Biochemist: This site mixes exposed leucines with an aspartate and an arginine, so a binder must cover greasy surface while satisfying opposite charges. The target is a STAS domain-containing protein from Geodermatophilus, and the binder is a nanobody, numbered sequentially.

Target: MSQGTADTTTSGDPWTGADTRPQAPSFTATLDQVHGVVRTRGHLDALAADLLSGSIVALQRQGHRELTVQLRPLATIDADARRLLTDLAGRLAVDGVRLTFE

Starting binder: EVQLVESGGGLVQPGGSLRLSCAASGFDFELYPMYWVRQAPGKGLEWVATIMAFTNKQYYVDSVKGRFTISRDNAKKSLYLQMNSLRAEDTAVYYCARPSLNFDVDPGGGGYFDYRGQGTLVTVSS

This is the structural model for those sequences.
Amino acid sequence: MSQGTADTTTSGDPWTGADTRPQAPSFTATLDQVHGVVRTRGHLDALAADLLSGSIVALQRQGHRELTVQLRPLATIDADARRLLTDLAGRLAVDGVRLTFE
Amino acid sequence: EVQLVESGGGLVQPGGSLRLSCAASGFDFELYPMYWVRQAPGKGLEWVATIMAFTNKQYYVDSVKGRFTISRDNAKKSLYLQMNSLRAEDTAVYYCARPSLNFDVDPGGGGYFDYRGQGTLVTVSS
């Protein structure tokens, strides 16, 4: 039985319970809004890549023309996630925004 | 300024249907995967469904698969949950929720939502 807990406060309640989505290692992203950098840790599955795409576009909308995603230490990436981010990089390049993965 | 307002709940008999809506404002709705979560009386929040922002892929907890459909309309900044074949165990307050795009995101179904609405009550009873 799936049981999840979510909270709109900054003091998070743990999300608990079984979930039928593929369970991947935790993914975290830290935004450096001053430098246009996103530092990541963990496994990039399709949901993580969708969230990361939102963060990237949000930085672009703040006016950043050069954006960097740092994938170290050793992040693993599902094929679907890689395609999503590659497609995003192409769309940003058409708009004159350079997205780099390190 | 971020607001999420759920509607569409009510009293329905087992086997019935309801369609929930969530009106979003104050943020770039189209950038976020969106979630429906629910809270049965005396229980914690349970994840129900997710719709991704860029791929529109949909994910469901096993207990609702085949009965519930999550959808979104980015032009209207709205999230929906079509609930069919309702059962007593579906009785809960239903919330739409937005995940944080900042620090400590857990995309695997756990993690913190930075906003949710006030909820809409669904009661499935004879």
């Amino acid at each position: 039985m799936s049981q999840g807990t979510a909270d709109t406060t900054t003091s998070g309640d743990p999300w608990t319970g079984a979930d039928t989505r593929p369970q991947a290692p935790s993914f975290t992203a830290t935004l450096d809004q001053v430098h246009g950098v996103v530092r990541t840790r963990g496994h990039l599955d399709a949901l993580a890549a969708d969230l990361l795409s939102g963060s990237i576009v949000a930085l672009q909308r703040q006016g950043h023309r050069e954006l960097t995603v740092q994938l170290r230490p050793l992040a693993t990436i599902d094929a679907d996630a890689r395609r999503l981010l590659t497609d995003l990089a192409g769309r940003l390049a058409v708009d004159g925004v350079r997205l780099t993965f390190e | 300024e971020v607001q999420l307002v759920e509607s569409g709940g009510g009293l329905v008999q087992p086997g019935g249907s309801l369609r929930l809506s969530c009106a979003a404002s104050g943020f770039d709705f189209e950038l976020y995967p969106m979630y429906w979560v629910r809270q049965a009386p005396g229980k914690g929040l349970e994840w129900v469904a997710t719709i991704m922002a860029f791929t529109n892929k949909q994910y469901y907890v096993d207990s609702v698969k085949g009965r519930f459909t999550i959808s979104r309309d980015n032009a209207k900044k709205s999230l929906y949950l079509q609930m069919n074949s309702l059962r007593a165990e579906d009785t809960a307050v239903y919330y739409c929720a937005r995940p944080s795009l900042n620090f400590d995101v857990d995309p695997g179904g756990g993690g913190y939502f930075d906003y949710r609405g006030q909820g809409t009550l669904v009661t499935v009873s004879s």

Structural biologist: Every structure and binding change here is computed from modelled interfaces, not measured. Each step mutates the binder's running best, and the contact partners I name are the target's.

Biochemist: What about L to W at position 31, G to I at 111 and D to L at 114? In CDR1, binder L31 rests against V57, A58 and R61; in CDR3, G111 grazes W15 and D114 grazes T8.

Structural biologist: Predicted binding diminishes sharply. No reliable pose emerges, so contacts cannot explain why.

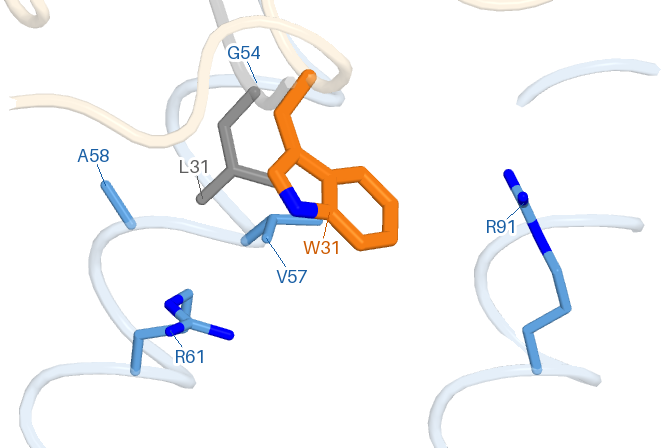
L to W at position 31 (old gray, new orange), with target V57, A58 and R61 in blue. The close-ups each come from a single predicted structure, whose polar contacts are dashed; the text counts only contacts that most of the models share.

Biochemist: And L to Q at 31, S to R at 100 and G to Y at 109? Binder S100 lacks a steady partner; G109 brushes R21.

Structural biologist: That is predicted to bind worse. Binder Q31 retains only V57, suggesting that a polar amide covers this helix poorly.

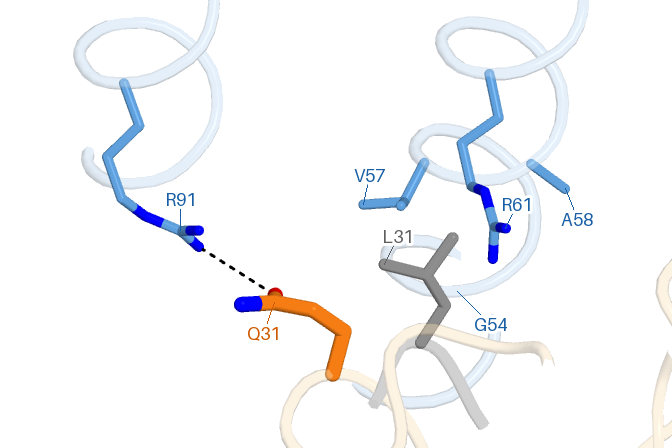
L to Q at position 31, with target V57, A58 and R61.

Biochemist: What of E to D at 30 and M to L at 52? Binder E30 pairs with R61; M52, in CDR2, touches L47 and D50.

Structural biologist: They are predicted to boost binding, making a new running best. Binder D30 keeps the salt bridge and L52 adds A46, perhaps because branched leucine fits more snugly.

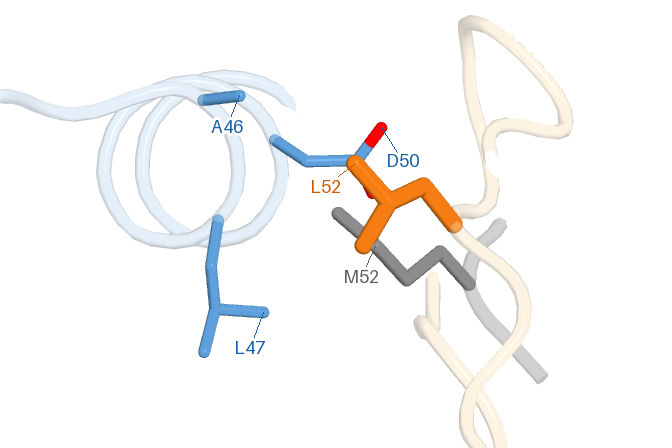
M to L at position 52, with target A46, L47 and D50.

Biochemist: At those same contacts, D to E at 30 and L to F at 52?

Structural biologist: Binding is predicted to diminish. Both keep their partners, but binder L101 loses G54 and D104 loses T30. The bulkier ring may displace the nanobody.

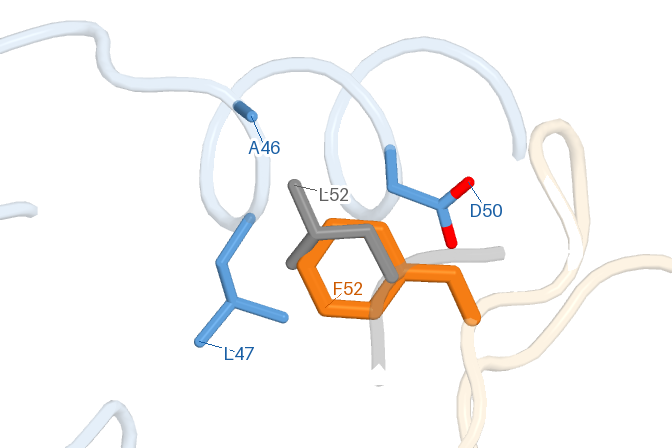
L to F at position 52, with target A46, L47 and D50.

Biochemist: How about D to W at 30, D to H at 104 and G to N at 111? Binder D30 pairs with R61, D104 hydrogen-bonds to T30, and G111 is now unpartnered.

Structural biologist: The design is predicted to bind worse. Binder W30 meets V57, H104 meets T28 and N111 stays free. That packing probably cannot repay the lost polar bonds.

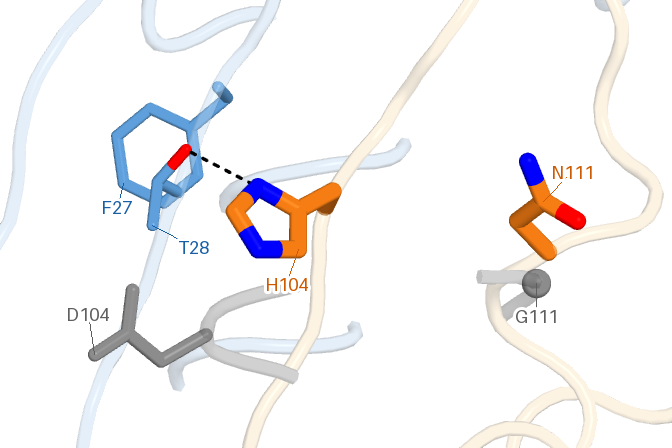
D to H at position 104 and G to N at 111, with target F27 and T28.

Biochemist: Y to L at 59, P to L at 107 and Y to A at 115? Binder Y59 skims A46 and L47, P107 skims A24 and P25, and Y115 contacts G12 and D13.

Structural biologist: Predicted binding is essentially unchanged, so the running best stands. Binder L59 finds P22 and L107 finds R21, possibly offsetting A115's detachment.

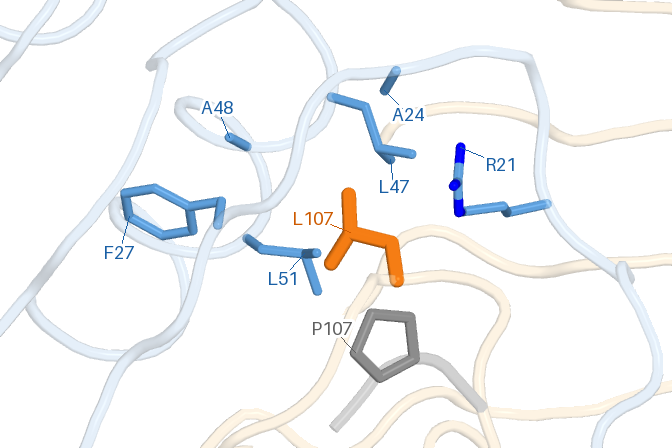
P to L at position 107, with target R21 and A24.

Biochemist: N to S at 102 and D to E at 104? Both original residues contact target T30, and N102 also meets target L31.

Structural biologist: This step is predicted to diminish binding. Binder S102 hardly reaches target L31 and E104 has no stable partner, which likely loosens CDR3.

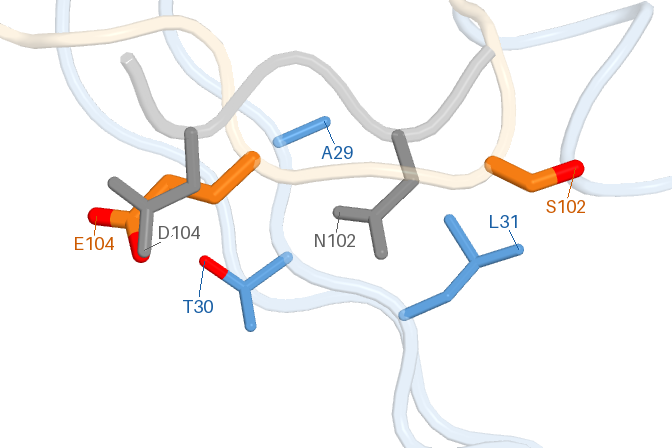
N to S at position 102 and D to E at 104, with target A29, T30 and L31.

Biochemist: What about P to A at 33, D to E at 104 and F to L at 113? Binder P33 touches L47 and L51, D104 bonds to T30, and F113 touches W15.

Structural biologist: This is predicted to bind better and becomes the running best. Binder A33 keeps L51, L113 keeps W15, and E104 lies against P25 and T28. Smaller side chains at 33 and 113 may let the loops resettle, though no mutation is isolated.

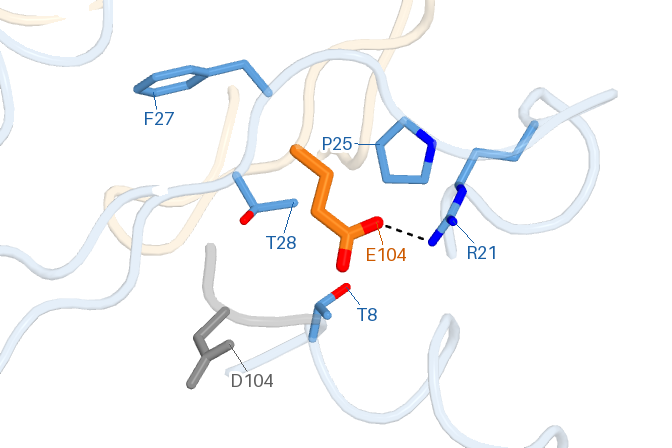
D to E at position 104, with target P25 and T28.

Biochemist: L to F at 31, L to M at 101 and E to D at 104? Binder L31 holds its original partners; L101 touches target L31 and A58, with a backbone hydrogen bond to S55.

Structural biologist: They are predicted to diminish binding greatly. Binder M101 adds Q33 and D104 keeps its partners, but F31 retains only V57 and D30 loses R61. The ring may disrupt CDR1's seating.

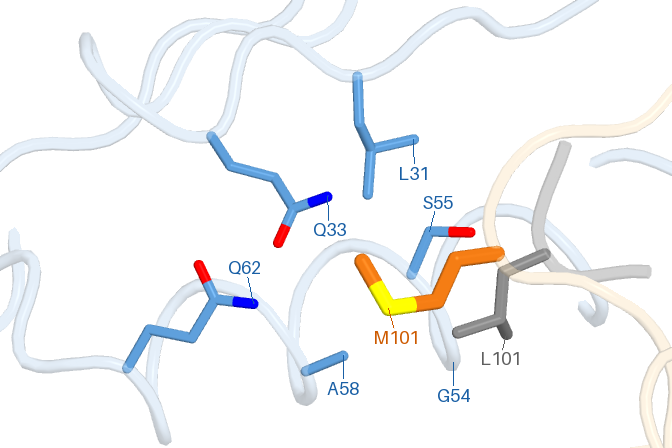
L to M at position 101, with target L31, Q33, S55 and A58.

Biochemist: A to P at 33, Y to N at 112 and D to G at 114? Binder A33 touches L51, Y112 touches T5 and T8, and D114 makes a backbone hydrogen bond to S11.

Structural biologist: Much worse binding is predicted. Binder P33 keeps L51, but N112 and G114 disengage, probably releasing the target's N-terminal stretch.

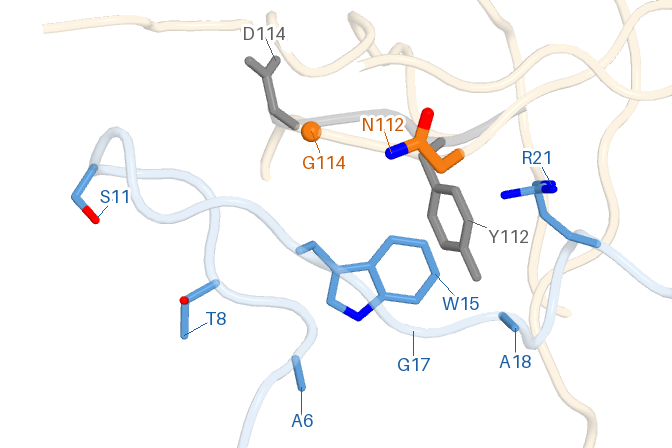
Y to N at position 112 and D to G at 114, with target T8 and S11.

Biochemist: F to Q at 54, E to R at 104 and D to A at 114? Binder F54 covers D50, S53, G54 and V57; E104 meets P25 and T28, and D114 meets S11.

Structural biologist: That is predicted to bind worse. Binder R104 keeps its partners, A114 grazes T10, and Q54 holds D50 and L84. Losing the ring's broad helix coverage plausibly contributes.

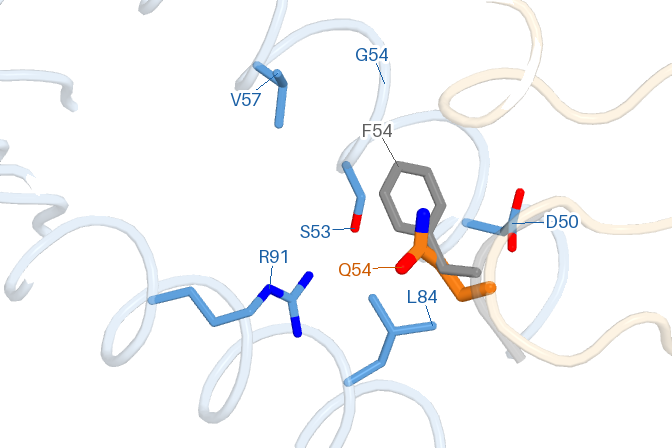
F to Q at position 54, with target D50, V57 and L84.

Biochemist: D to E at 30, E to D at 104 and G to L at 110? The acids contact target R61, P25 and T28; binder G110 is free.

Structural biologist: Predicted binding holds level, leaving the running best in place. Both acids keep their partners and binder L110 finds none, so acid length seems unimportant here.

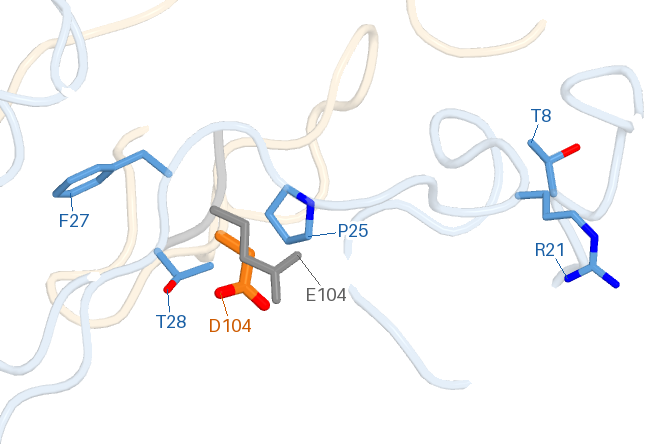
E to D at position 104, with target P25 and T28.

Biochemist: V to I at 105, G to R at 110 and G to P at 111? Binder V105 pairs backbones with S26 and F27 and touches F27, L47 and A48; G110 is free, and G111 brushes G17.

Structural biologist: Together they are predicted to boost binding, and all carry forward. Binder I105 adds L51, P111 also reaches L51, and R110 lies against W15. Burying more hydrophobic surface is the likely benefit.

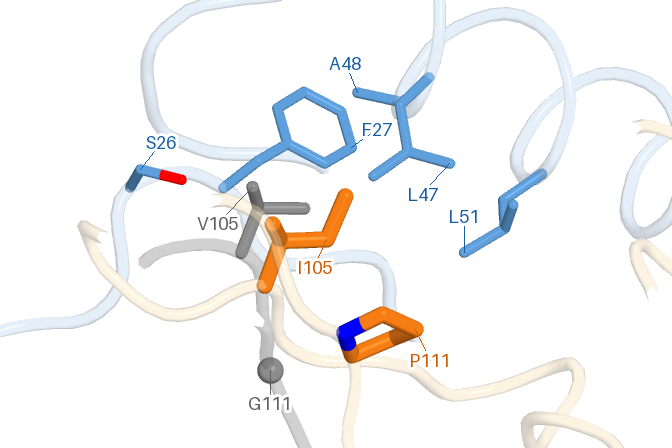
V to I at position 105 and G to P at 111, with target F27, L47 and L51.

Biochemist: L to F at 52, I to V at 105 and L to F at 113? Binder L52 touches L47 and D50, I105 that hydrophobic patch, and L113 touches W15.

Structural biologist: Predicted binding diminishes. Binder F52 adds A46 and F113 keeps W15, but V105 retains only its hydrogen bonds, probably leaving the patch underfilled.

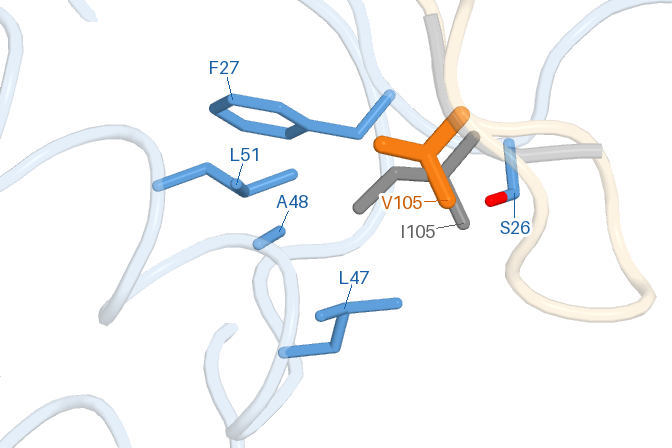
I to V at position 105, with target F27, L47, A48 and L51.

Biochemist: L to M at 31, L to I at 101 and D to G at 106? Binder L31 holds its usual partners, L101 meets target L31 and S55, and D106 has a backbone hydrogen bond to S26.

Structural biologist: The result is predicted to bind far worse. Binder M31 keeps its partners, I101 adds A58, and G106 loses its bond. Glycine may slacken the loop, but contacts hardly explain so large a drop.

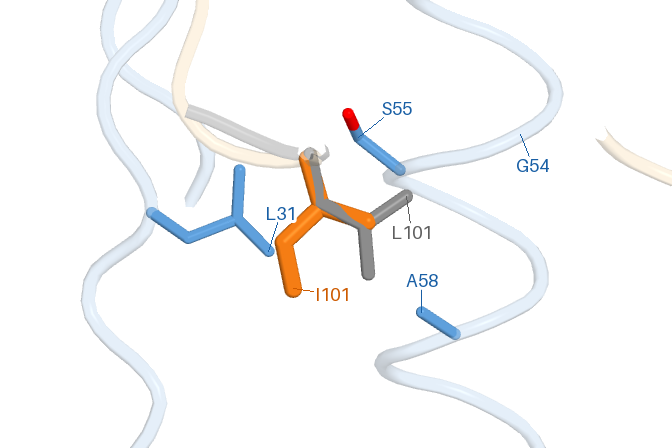
L to I at position 101, with target L31, S55 and A58.

Biochemist: T to R at 55, L to W at 101 and D to Y at 106? Binder T55 hydrogen-bonds to D50 and touches L84; the others start as before.

Structural biologist: These are predicted to diminish binding. Binder W101 adds A58, Y106 trades S26 for P25, and R55 trades D50 for a salt bridge with D87. Lost hydrogen bonds and repulsion from nearby target R83 may outweigh the gains.

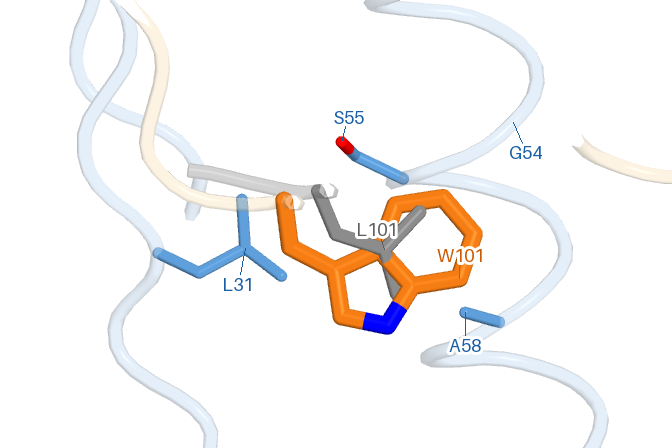
L to W at position 101, with target L31, S55 and A58.

Biochemist: Which design is best overall?

Structural biologist: The one carrying D30, A33, L52, E104, I105, R110, P111 and L113, predicted to bind far better than the start: EVQLVESGGGLVQPGGSLRLSCAASGFDFDLYAMYWVRQAPGKGLEWVATILAFTNKQYYVDSVKGRFTISRDNAKKSLYLQMNSLRAEDTAVYYCARPSLNFEIDPGGRPYLDYRGQGTLVTVSS

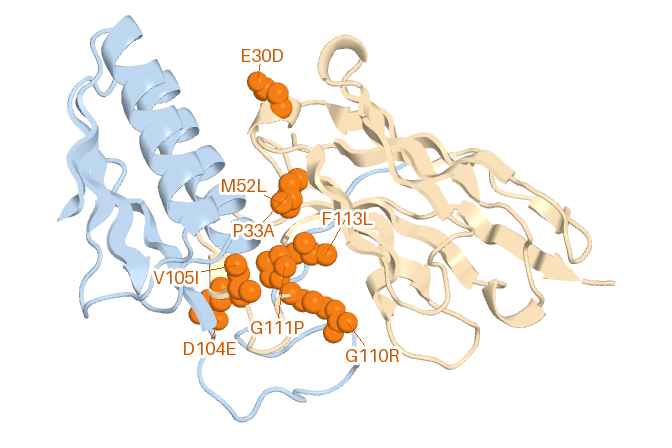
The final complex, with the target pale blue, the binder pale orange and mutated side chains as orange spheres.

Biochemist: What does this target want from a binder?

Structural biologist: The predictions favor acids at binder 28 and 30 for target R61, leucines at 31 and 52 and an aromatic at 54 against the helix, and hydrogen bonds from binder 53 to 55 to target D50. In CDR3, they favor hydrophobic F103 and I105, which pair backbones with the target's strand and, with P111, cover L51, while binder R110 and L113 meet W15.

They disfavor replacing binder L31 or L101, phenylalanine at 52, arginine at 55, and stripping contacts from 102, 106, 112 or 114. Because the mutations come in groups, each single-position preference remains an inference.